Q: The target is an HTH domain-containing protein from Eubacteriales, and the binder is a 91-residue minibinder.
Target sequence: MEEYKNGKIERVLGIYTKLLNGYIVNKAAEANEYGVNERSIQRDVDDIRNYLELEAVNSGCINNVIYDRLNKGYRLEKVQKRSLTDEEIVEICKILLKSQEIDSQEMSKMVEKLISSCVPKNNKKIILELINQK
Starting binder sequence: GEEEEEEKALLEDLKERVDDLKESKKELKKLMKKSGVSEKLIEKFSEAFDLKQKYLKRYRKAIKYSKGRAKDVKEVSEALSDFYDAVEELQ

Backbone model:
């Protein structure tokens, strides 16, 4: 079990800051700097990666912690990957809302599911405005 | 204890979200076809749902693999979120 209280958060923030600033994070070098084993640094990187994956669900920006084999360390790669544009989402929603295949109240619930699943949290307000605009 | 209960609740919530996405994708895809949404847009929608489901599954797997670490995961996430908010305010 890791020593959580004695520097875990400080260590994670330090590594995260280096990644945000574009540095290559070498596992052995960080282990030496913080006086921990490499497995502890690996867990820190994994925790940062997991946080970024959850944040990607909310933000729509894919932030990948990748291993750079040439530089022998981790770096942050920001990739905005969306298969649907805002205009495409609005088009789908407008088609569905005009459809009479199911009850309009039921359709509104389905459209809300679509928006919640495909639209990053930060973009949701704008999408709803565009749908209502006509 | 408390850590085990928090981990169990988080894992169940993520499992429910993954399952809901799978069912919602199926229902929405059928509805889009019947409503006249183009096959190109339906395919792009399907890819968007698959991507979100992939990320939720990966996150759930990572928590599950890190047995007894639900409290650590929560504290790290809060610290990173607070740090990110602070950095944004300085911008």
């Amino acid at each position: 079990m890791e020593e959580y209280k004695n520097g875990k958060i400080e260590r994670v923030l330090g590594i995260y800051t280096k990644l945000l600033n574009g540095y290559i994070v070498n596992k052995a070098a960080e282990a030496n700097e913080y006086g921990v084993n490499e497995r502890s640094i690996q867990r820190d990187v994994d925790d940062i990666r997991n946080y970024l994956e959850l944040e990607a669900v909310n933000s729509g920006c894919i932030n990948n912690v990748i291993y750079d084999r040439l530089n022998k360390g981790y770096r942050l790669e920001k990739v905005q990957k969306r298969s649907l544009t805002d205009e495409e989402i609005v088009e789908i929603c407008k088609i569905l809302l005009k459809s009479q295949e199911i009850d309009s109240q039921e359709m509104s619930k389905m459209v809300e599911k679509l928006i919640s699943s495909c639209v990053p949290k930060n973009n949701k307000k704008i999408i709803l405005e565009l749908i209502n605009q006509k | 204890g408390e850590e085990e209960e928090e981990e169990k609740a988080l894992l169940e919530d993520l499992k429910e979200r993954v399952d809901d996405l799978k069912e919602s994708k199926k229902e929405l895809k059928k509805l889009m076809k019947k409503s006249g949404v183009s096959e190109k847009l339906i395919e792009k929608f399907s890819e968007a749902f698959d991507l979100k489901q992939k990320y939720l599954k990966r996150y759930r797997k990572a928590i599950k693999y890190s047995k007894g670490r639900a409290k650590d995961v929560k504290e790290v996430s809060e610290a990173l979120s607070d740090f990110y908010d602070a950095v944004e305010e300085l911008q």
Every structure and every binding effect discussed here is computed; none has been measured. Suppose someone swapped in S24->A, E27->S and Y59->Q together. Would that be an upgrade for binding?

A: No, more of a wash in the predictions, so the starting design stays the best design so far. On binder helix 1, A24 rests a little more firmly on target K113 than S24 did, while S27 loses E27's light touch on K113. On helix 2, Y59 lies against target N50 and L54, and Q59 keeps only L54. These small gains and losses may simply offset each other.

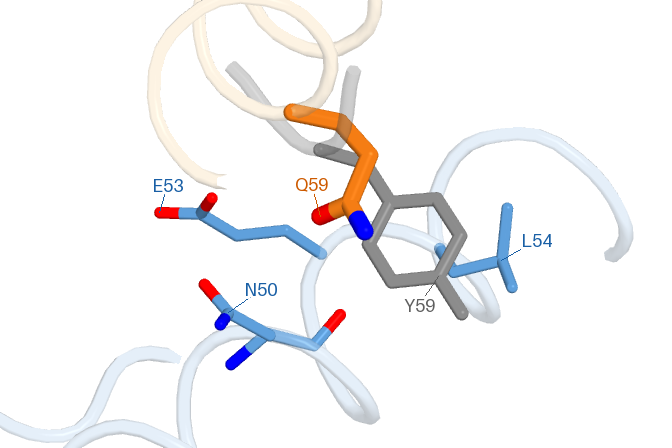
Close-up of Y59->Q with target residues N50, E53 and L54; the old side chain is gray, the new one orange and the target's residues blue. In every panel, a dashed line is a polar contact in that particular model; only those that persist from model to model count as bonds in the text.

Q: Do L31->A, K44->T and Y84->H confer improved recognition of the target?

A: Yes, predicted recognition plainly improves, and all three edits are carried forward. The contacts don't readily explain it. On helix 1, L31 sits against target L96, I102, M107 and M110, and A31 only grazes them. On helix 2, K44 gives up a salt bridge with target E88 and hydrogen bonds with S83; T44 keeps just L84. On helix 3, residue 84 stays at the edge of Y16 and Y51 either way. Nearby, binder S35 gains contact with target L96, and F45 with L84.

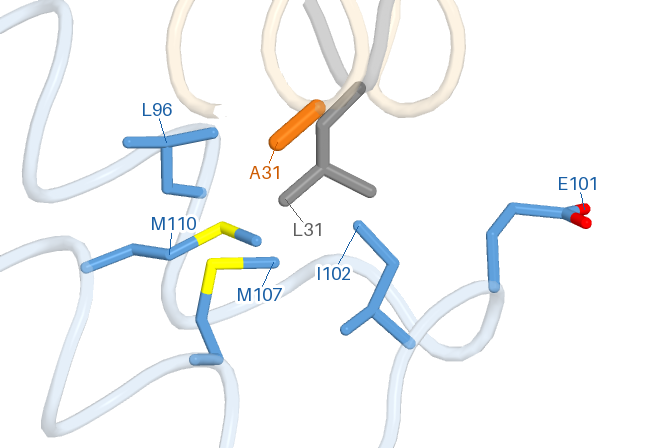
Close-up of L31->A with target residues L96, E101, I102, M107 and M110.

Q: Compare the A31->G, A62->E variant with the best design so far: which is predicted to bind the target more tightly?

A: Neither; they look equivalent in the predictions, and the best design so far keeps A31 and A62. On helix 1, A31 lightly touches target L96, I102, M107 and M110, and G31 loses only M107. Near the end of helix 2, residue 62 brushes target N50 as alanine or glutamate. Both sites make little contact before and after, which probably leaves little to lose.

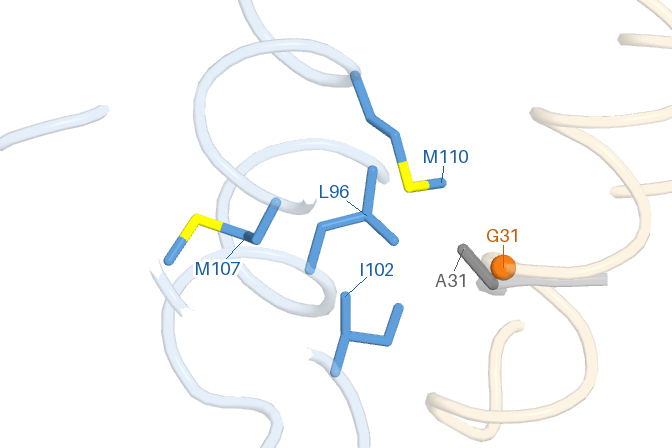
Close-up of A31->G with target residues L96, I102, M107 and M110.

Q: Are S35->Y and L56->Y tolerated without loss of affinity?

A: No, the mutant is predicted to lose a great deal of affinity, and neither edit is kept. S35, on helix 1, touches target L96 and hydrogen-bonds to S99. Y35 reaches L96, S99 and M107 but no longer makes that hydrogen bond. On helix 2, residue 56 meets target V57 both before and after. A bulky ring may suit the site of a small, hydrogen-bonding serine poorly, though the two edits can't be separated.

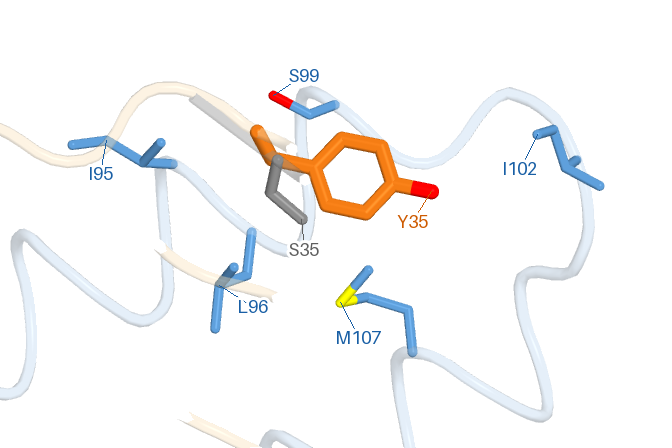
Close-up of S35->Y with target residues I95, L96, S99, I102 and M107.

Q: Do A48->I and L51->F do anything to binding at all?

A: Yes, together they are predicted to strengthen it plainly, and both are carried forward. Both sit on helix 2. A48 only skims the target loop at R82, S83 and L84, whereas I48 lies squarely against all three. L51 touches target K81; F51 instead meets A56, G60, I62 and R82. The likely reason is that larger nonpolar side chains cover more of this surface.

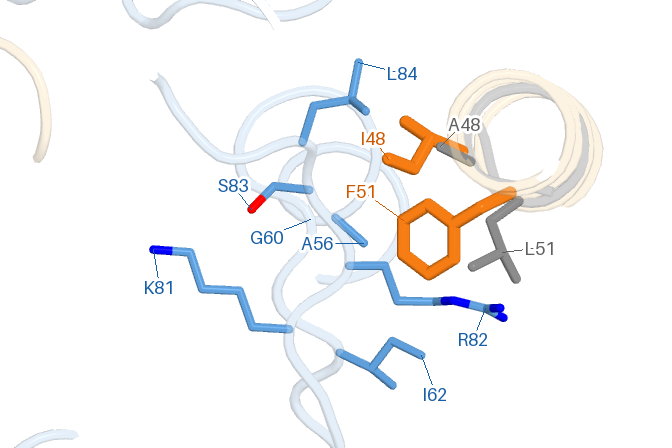
Close-up of L51->F and A48->I with target residues A56, G60, I62, K81, R82, S83 and L84.

Q: In terms of binding, is the I48->Q, Y59->T variant an improvement or a regression over the best design so far?

A: A regression, and a large one by prediction, so I48 and Y59 stay. On helix 2, Q48 gives up I48's contact with target R82, though it gains C118 and its side chain hydrogen-bonds to the backbone of L84. Y59 rests on target N50 and L54; T59 reaches only faintly toward V57. Losing nonpolar bulk at one site and an aromatic ring at the other probably hurts, but the shares are unknown.

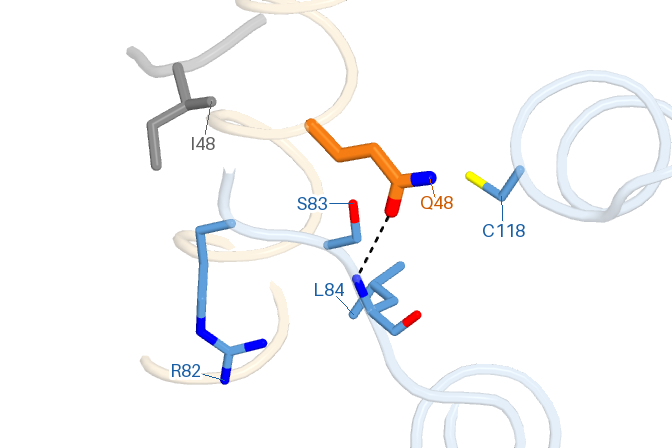
Close-up of I48->Q with target residues R82, S83, L84 and C118, the old binder laid onto the new pose.

Q: Suppose someone swapped in R58->D and L80->V. Would that be an upgrade for binding?

A: No, a large predicted downgrade, and the best design so far is unchanged. On helix 2, R58 forms a salt bridge with target E53; D58 puts a negative charge near that same negative residue. On helix 3, L80 touches target V12, L13, Y16 and Y51, and the shorter V80 keeps only the two tyrosines. Charge repulsion and lost nonpolar contact both plausibly contribute.

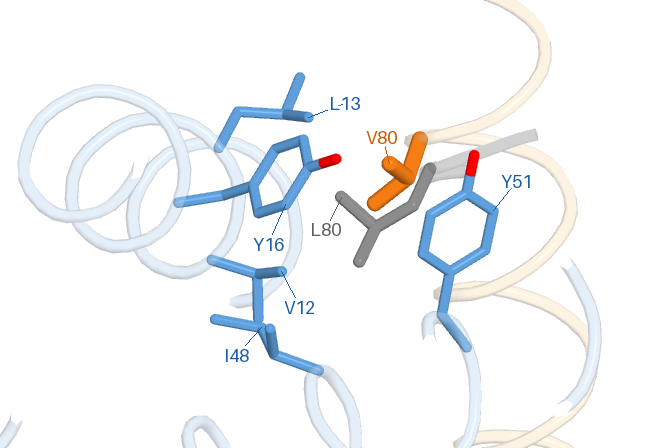
Close-up of L80->V with target residues V12, L13, Y16, I48 and Y51.

Q: Do R17->E and F83->L confer improved recognition of the target?

A: No, predicted recognition worsens greatly, and both edits are dropped. On helix 1, R17 brushes target L54, and E17 makes no steady contact. On helix 3, L83 still meets the same residues as F83, target L13 and Y16, but without an aromatic ring. Elsewhere, binder F51 loses A56 and G60, and K52 loses a hydrogen bond to the backbone of V57. The contacts at the edited sites alone don't explain so large a drop.

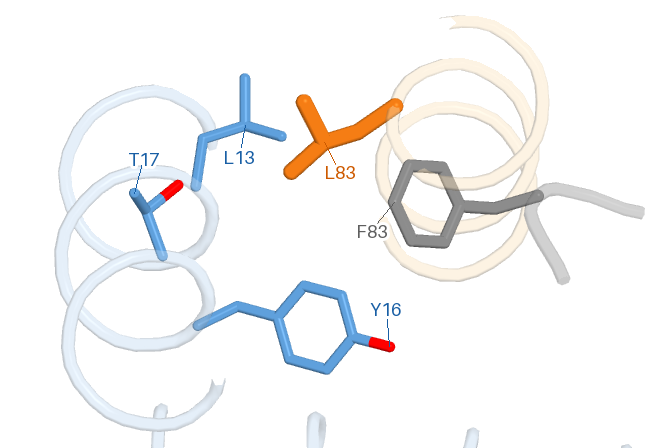
Close-up of F83->L with target residues L13, Y16 and T17, the old binder laid onto the new pose.

Q: Compare the M32->V, H84->F variant with the best design so far: which is predicted to bind the target more tightly?

A: The best design so far does, by a wide predicted margin, so M32 and H84 remain. On helix 1, M32 lies against target I92, while V32 turns up against L96. On helix 3, H84 hydrogen-bonds to target Y16 and also touches Y51; F84 keeps contact with Y16 and adds L20, but can't make a side-chain hydrogen bond. That lost polar contact may matter, as may the loss of binder E27's salt bridge with target K113.

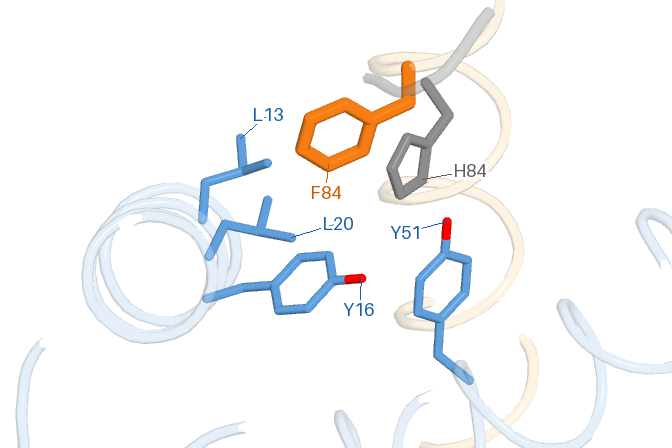
Close-up of H84->F with target residues L13, Y16, L20 and Y51.

Q: Are R58->E and S81->N tolerated without loss of affinity?

A: No, much affinity is predicted to be lost, and the best design so far stands. On helix 3, N81 actually gains a hydrogen bond to target Y51, which S81 only grazes. On helix 2, though, E58 replaces R58's salt bridge with target E53 by a faint touch between two negative side chains. That charge reversal is the likelier culprit, though the pair was never split.

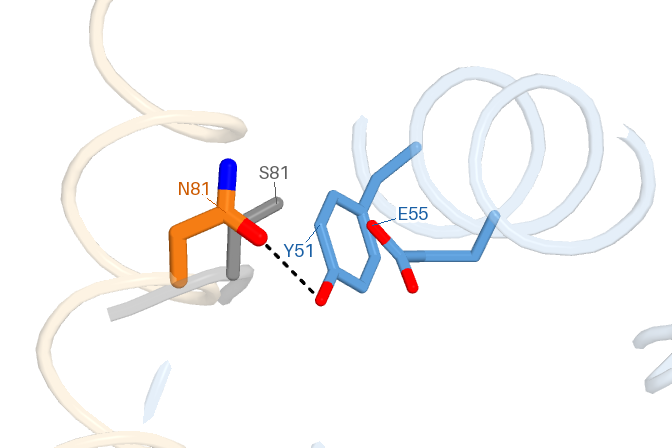
Close-up of S81->N with target residues Y51 and E55.

Q: Do E27->M, Y55->W and Y59->S do anything to binding at all?

A: Yes, the mutant is predicted to bind far more weakly, so none of the three is kept. On helix 1, E27 has a salt bridge with target K113, and M27 trades it for contact with M110. On helix 2, Y55 touches target E53, A56 and I62; W55 keeps E53, gains N64 and loses the other two. S59 holds L54 and gains a backbone hydrogen bond to E53, but loses N50. The lost charge pair and tyrosine contacts probably outweigh the gains.

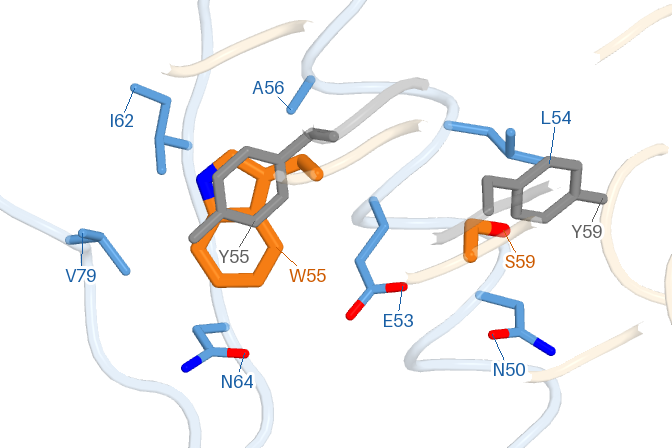
Close-up of Y55->W and Y59->S with target residues N50, E53, L54, A56, I62, N64 and V79.

Q: In terms of binding, is the E27->K, F49->T variant an improvement or a regression over the best design so far?

A: A regression, again predicted to be large, and E27 and F49 stay. On helix 1, K27 swaps a salt bridge with target K113 for a side chain of the same charge as that lysine, leaving a light touch on M110. On helix 2, F49 rests on target S117 and C118, and the smaller, more polar T49 has no steady contact. Either loss could plausibly hurt.

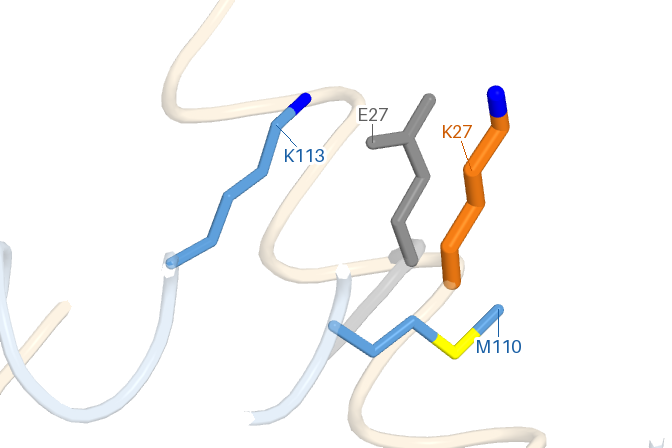
Close-up of E27->K with target residues M110 and K113.

Q: Suppose someone swapped in I48->E and R69->E. Would that be an upgrade for binding?

A: No, a plain predicted downgrade, and neither edit is carried forward. On helix 2, E48 loses I48's contact with target R82 but touches S83 and C118, and its side chain hydrogen-bonds to the backbone of L84. In the loop before helix 3, R69 pairs with target D47 despite lying near positive K8 and R43; E69 pairs with R43 instead. One salt bridge replaces another, so the loss of nonpolar character at 48 may weigh more, though that is uncertain.

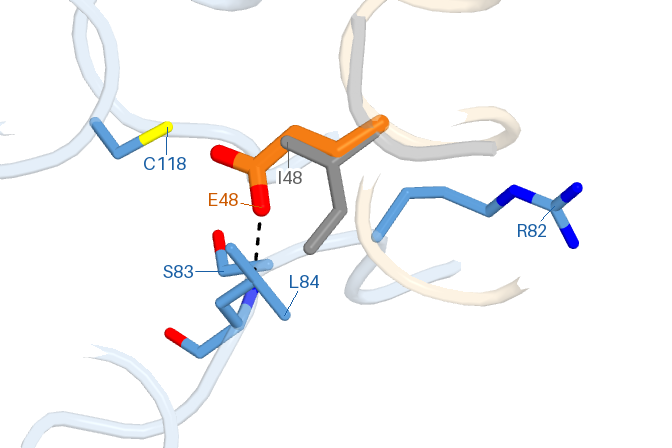
Close-up of I48->E with target residues R82, S83, L84 and C118.

Q: Do E47->N and Y59->R confer improved recognition of the target?

A: No, predicted recognition worsens greatly, and the best design so far keeps E47 and Y59. Both sit on helix 2. E47 forms a salt bridge with target R82, and N47, which is uncharged, has no steady contact. Y59 lies on target N50 and L54, while R59 meets V57. The whole modelled pose also shifts, so the drop can't be pinned on either site.

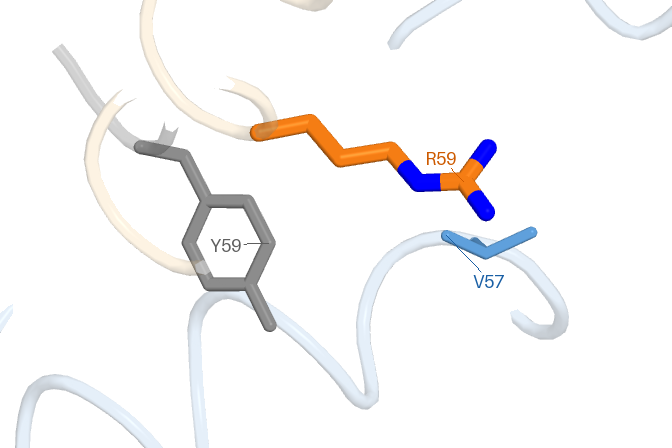
Close-up of Y59->R with target residue V57, the old binder laid onto the new pose.

Q: Compare the A62->I, F83->S variant with the best design so far: which is predicted to bind the target more tightly?

A: The best design so far does, by a large predicted margin, and it stays unchanged. On helix 2, residue 62 rests on target N50 as alanine or isoleucine. On helix 3, F83 sits against target L13 and Y16; S83 loses Y16 and just brushes L13. A small polar side chain probably can't replace the phenylalanine's nonpolar contact.

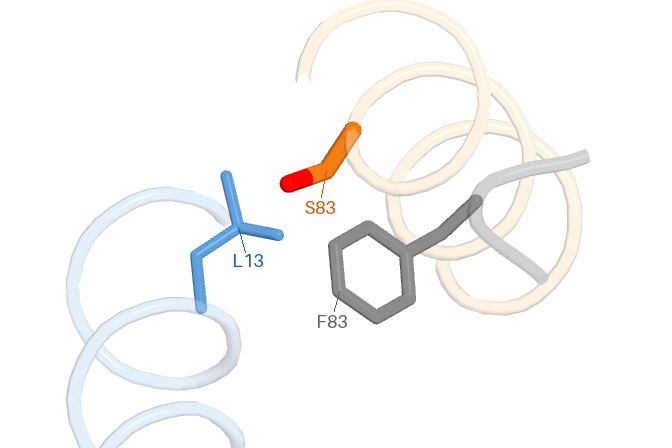
Close-up of F83->S with target residue L13, the old binder laid onto the new pose.

Q: Are F51->Y, K52->Y and F83->M tolerated without loss of affinity?

A: No, a large loss of affinity is predicted, and all three edits are dropped. In the best design so far, helix 2 places F51 against target A56, G60, I62 and R82, and the K52 side chain hydrogen-bonds to S117 and the backbone of V57. On helix 3, F83 covers L13 and Y16. The mutant yields no reliable modelled placement, so its new contacts can't be read and the cause stays open.

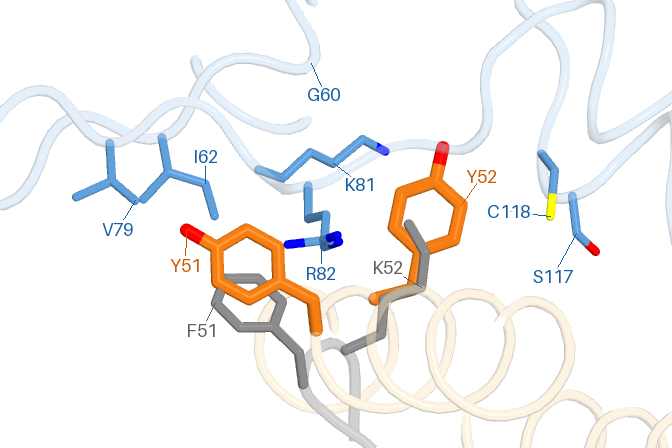
Close-up of F51->Y and K52->Y with target residues G60, I62, V79, K81, R82, S117 and C118.

Q: Do F49->W and S81->M do anything to binding at all?

A: Yes, they are predicted to strengthen it plainly, and both are carried forward. On helix 2, W49 keeps F49's contacts with target S117 and C118 and adds L114. On helix 3, S81 only grazes Y51, whereas M81 lies against L54. Both edits add nonpolar surface, a likely reason for the gain, though their shares are unknown.

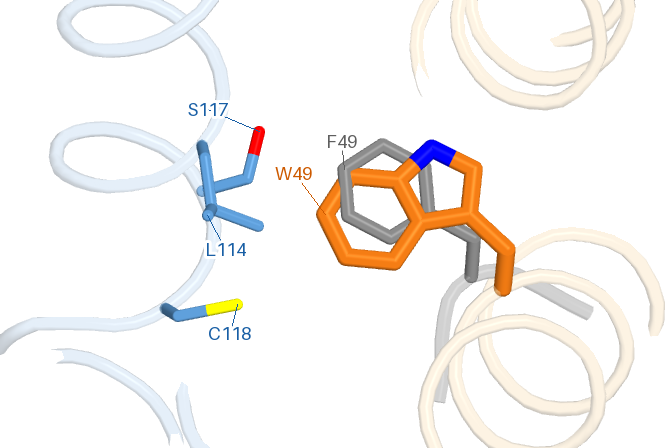
Close-up of F49->W with target residues L114, S117 and C118.

Q: In terms of binding, is the Y55->L, E75->K variant an improvement or a regression over the best design so far?

A: A regression, with a large predicted loss, so Y55 and E75 stay. On helix 2, Y55 touches target E53, A56 and I62; L55 keeps A56, gains V57 and loses the other two. On helix 3, residue 75 merely skims I9 before and after. Leucine lacks tyrosine's ring and hydroxyl, which may explain part of the loss. Binder M81 also loses its contact with L54.

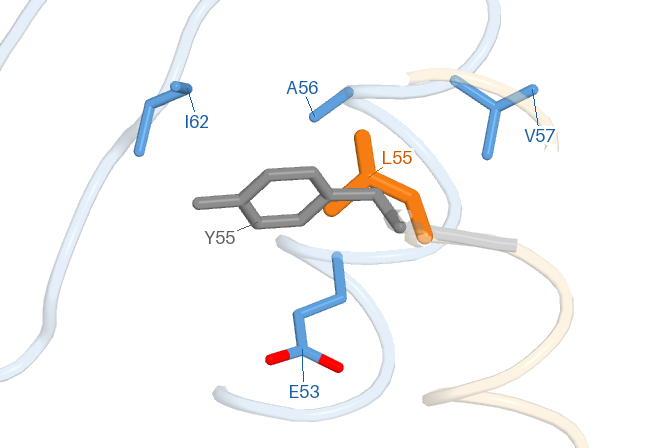
Close-up of Y55->L with target residues E53, A56, V57 and I62.

Q: Which design is the overall best, then?

A: The one carrying L31->A, K44->T, Y84->H, A48->I, L51->F, F49->W and S81->M. It is predicted to bind far better than the starting design.
Final binder sequence: GEEEEEEKALLEDLKERVDDLKESKKELKKAMKKSGVSEKLIETFSEIWDFKQKYLKRYRKAIKYSKGRAKDVKEVSEALMDFHDAVEELQ

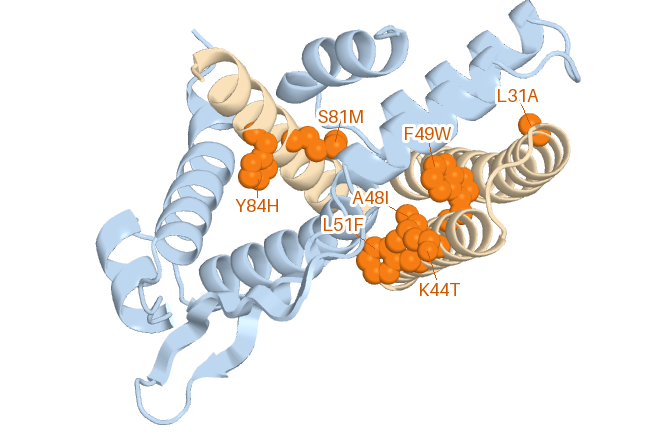
The whole final complex, target pale blue and binder pale orange, with the side chains that differ from the start as orange spheres.

Q: What does this target want from a binder?

A: The predictions favor nonpolar bulk along helix 2: isoleucine at 48 against target R82, S83 and L84, phenylalanine at 51 against A56, G60 and I62, and tryptophan at 49 over L114, S117 and C118. Polar replacements at 48 and 49 fare worse in every mutant that has them. Tyrosine is favored at 55. At 59 it is the safer choice: glutamine is neutral in the starting design, but later mutants with threonine, serine or arginine all lose.

On helix 3, they favor phenylalanine at 83 against L13 and Y16, leucine at 80, and histidine rather than phenylalanine at 84 beside Y16.

Charge should complement the target: arginine at 58 facing E53, and glutamate at 27 facing K113. Acidic residues at 58 and lysine at 27 are best avoided. On helix 1, small residues suit 31, and serine at 35 looks better than tyrosine.

All of these edits were tried in company, so each lesson about a single position remains an inference.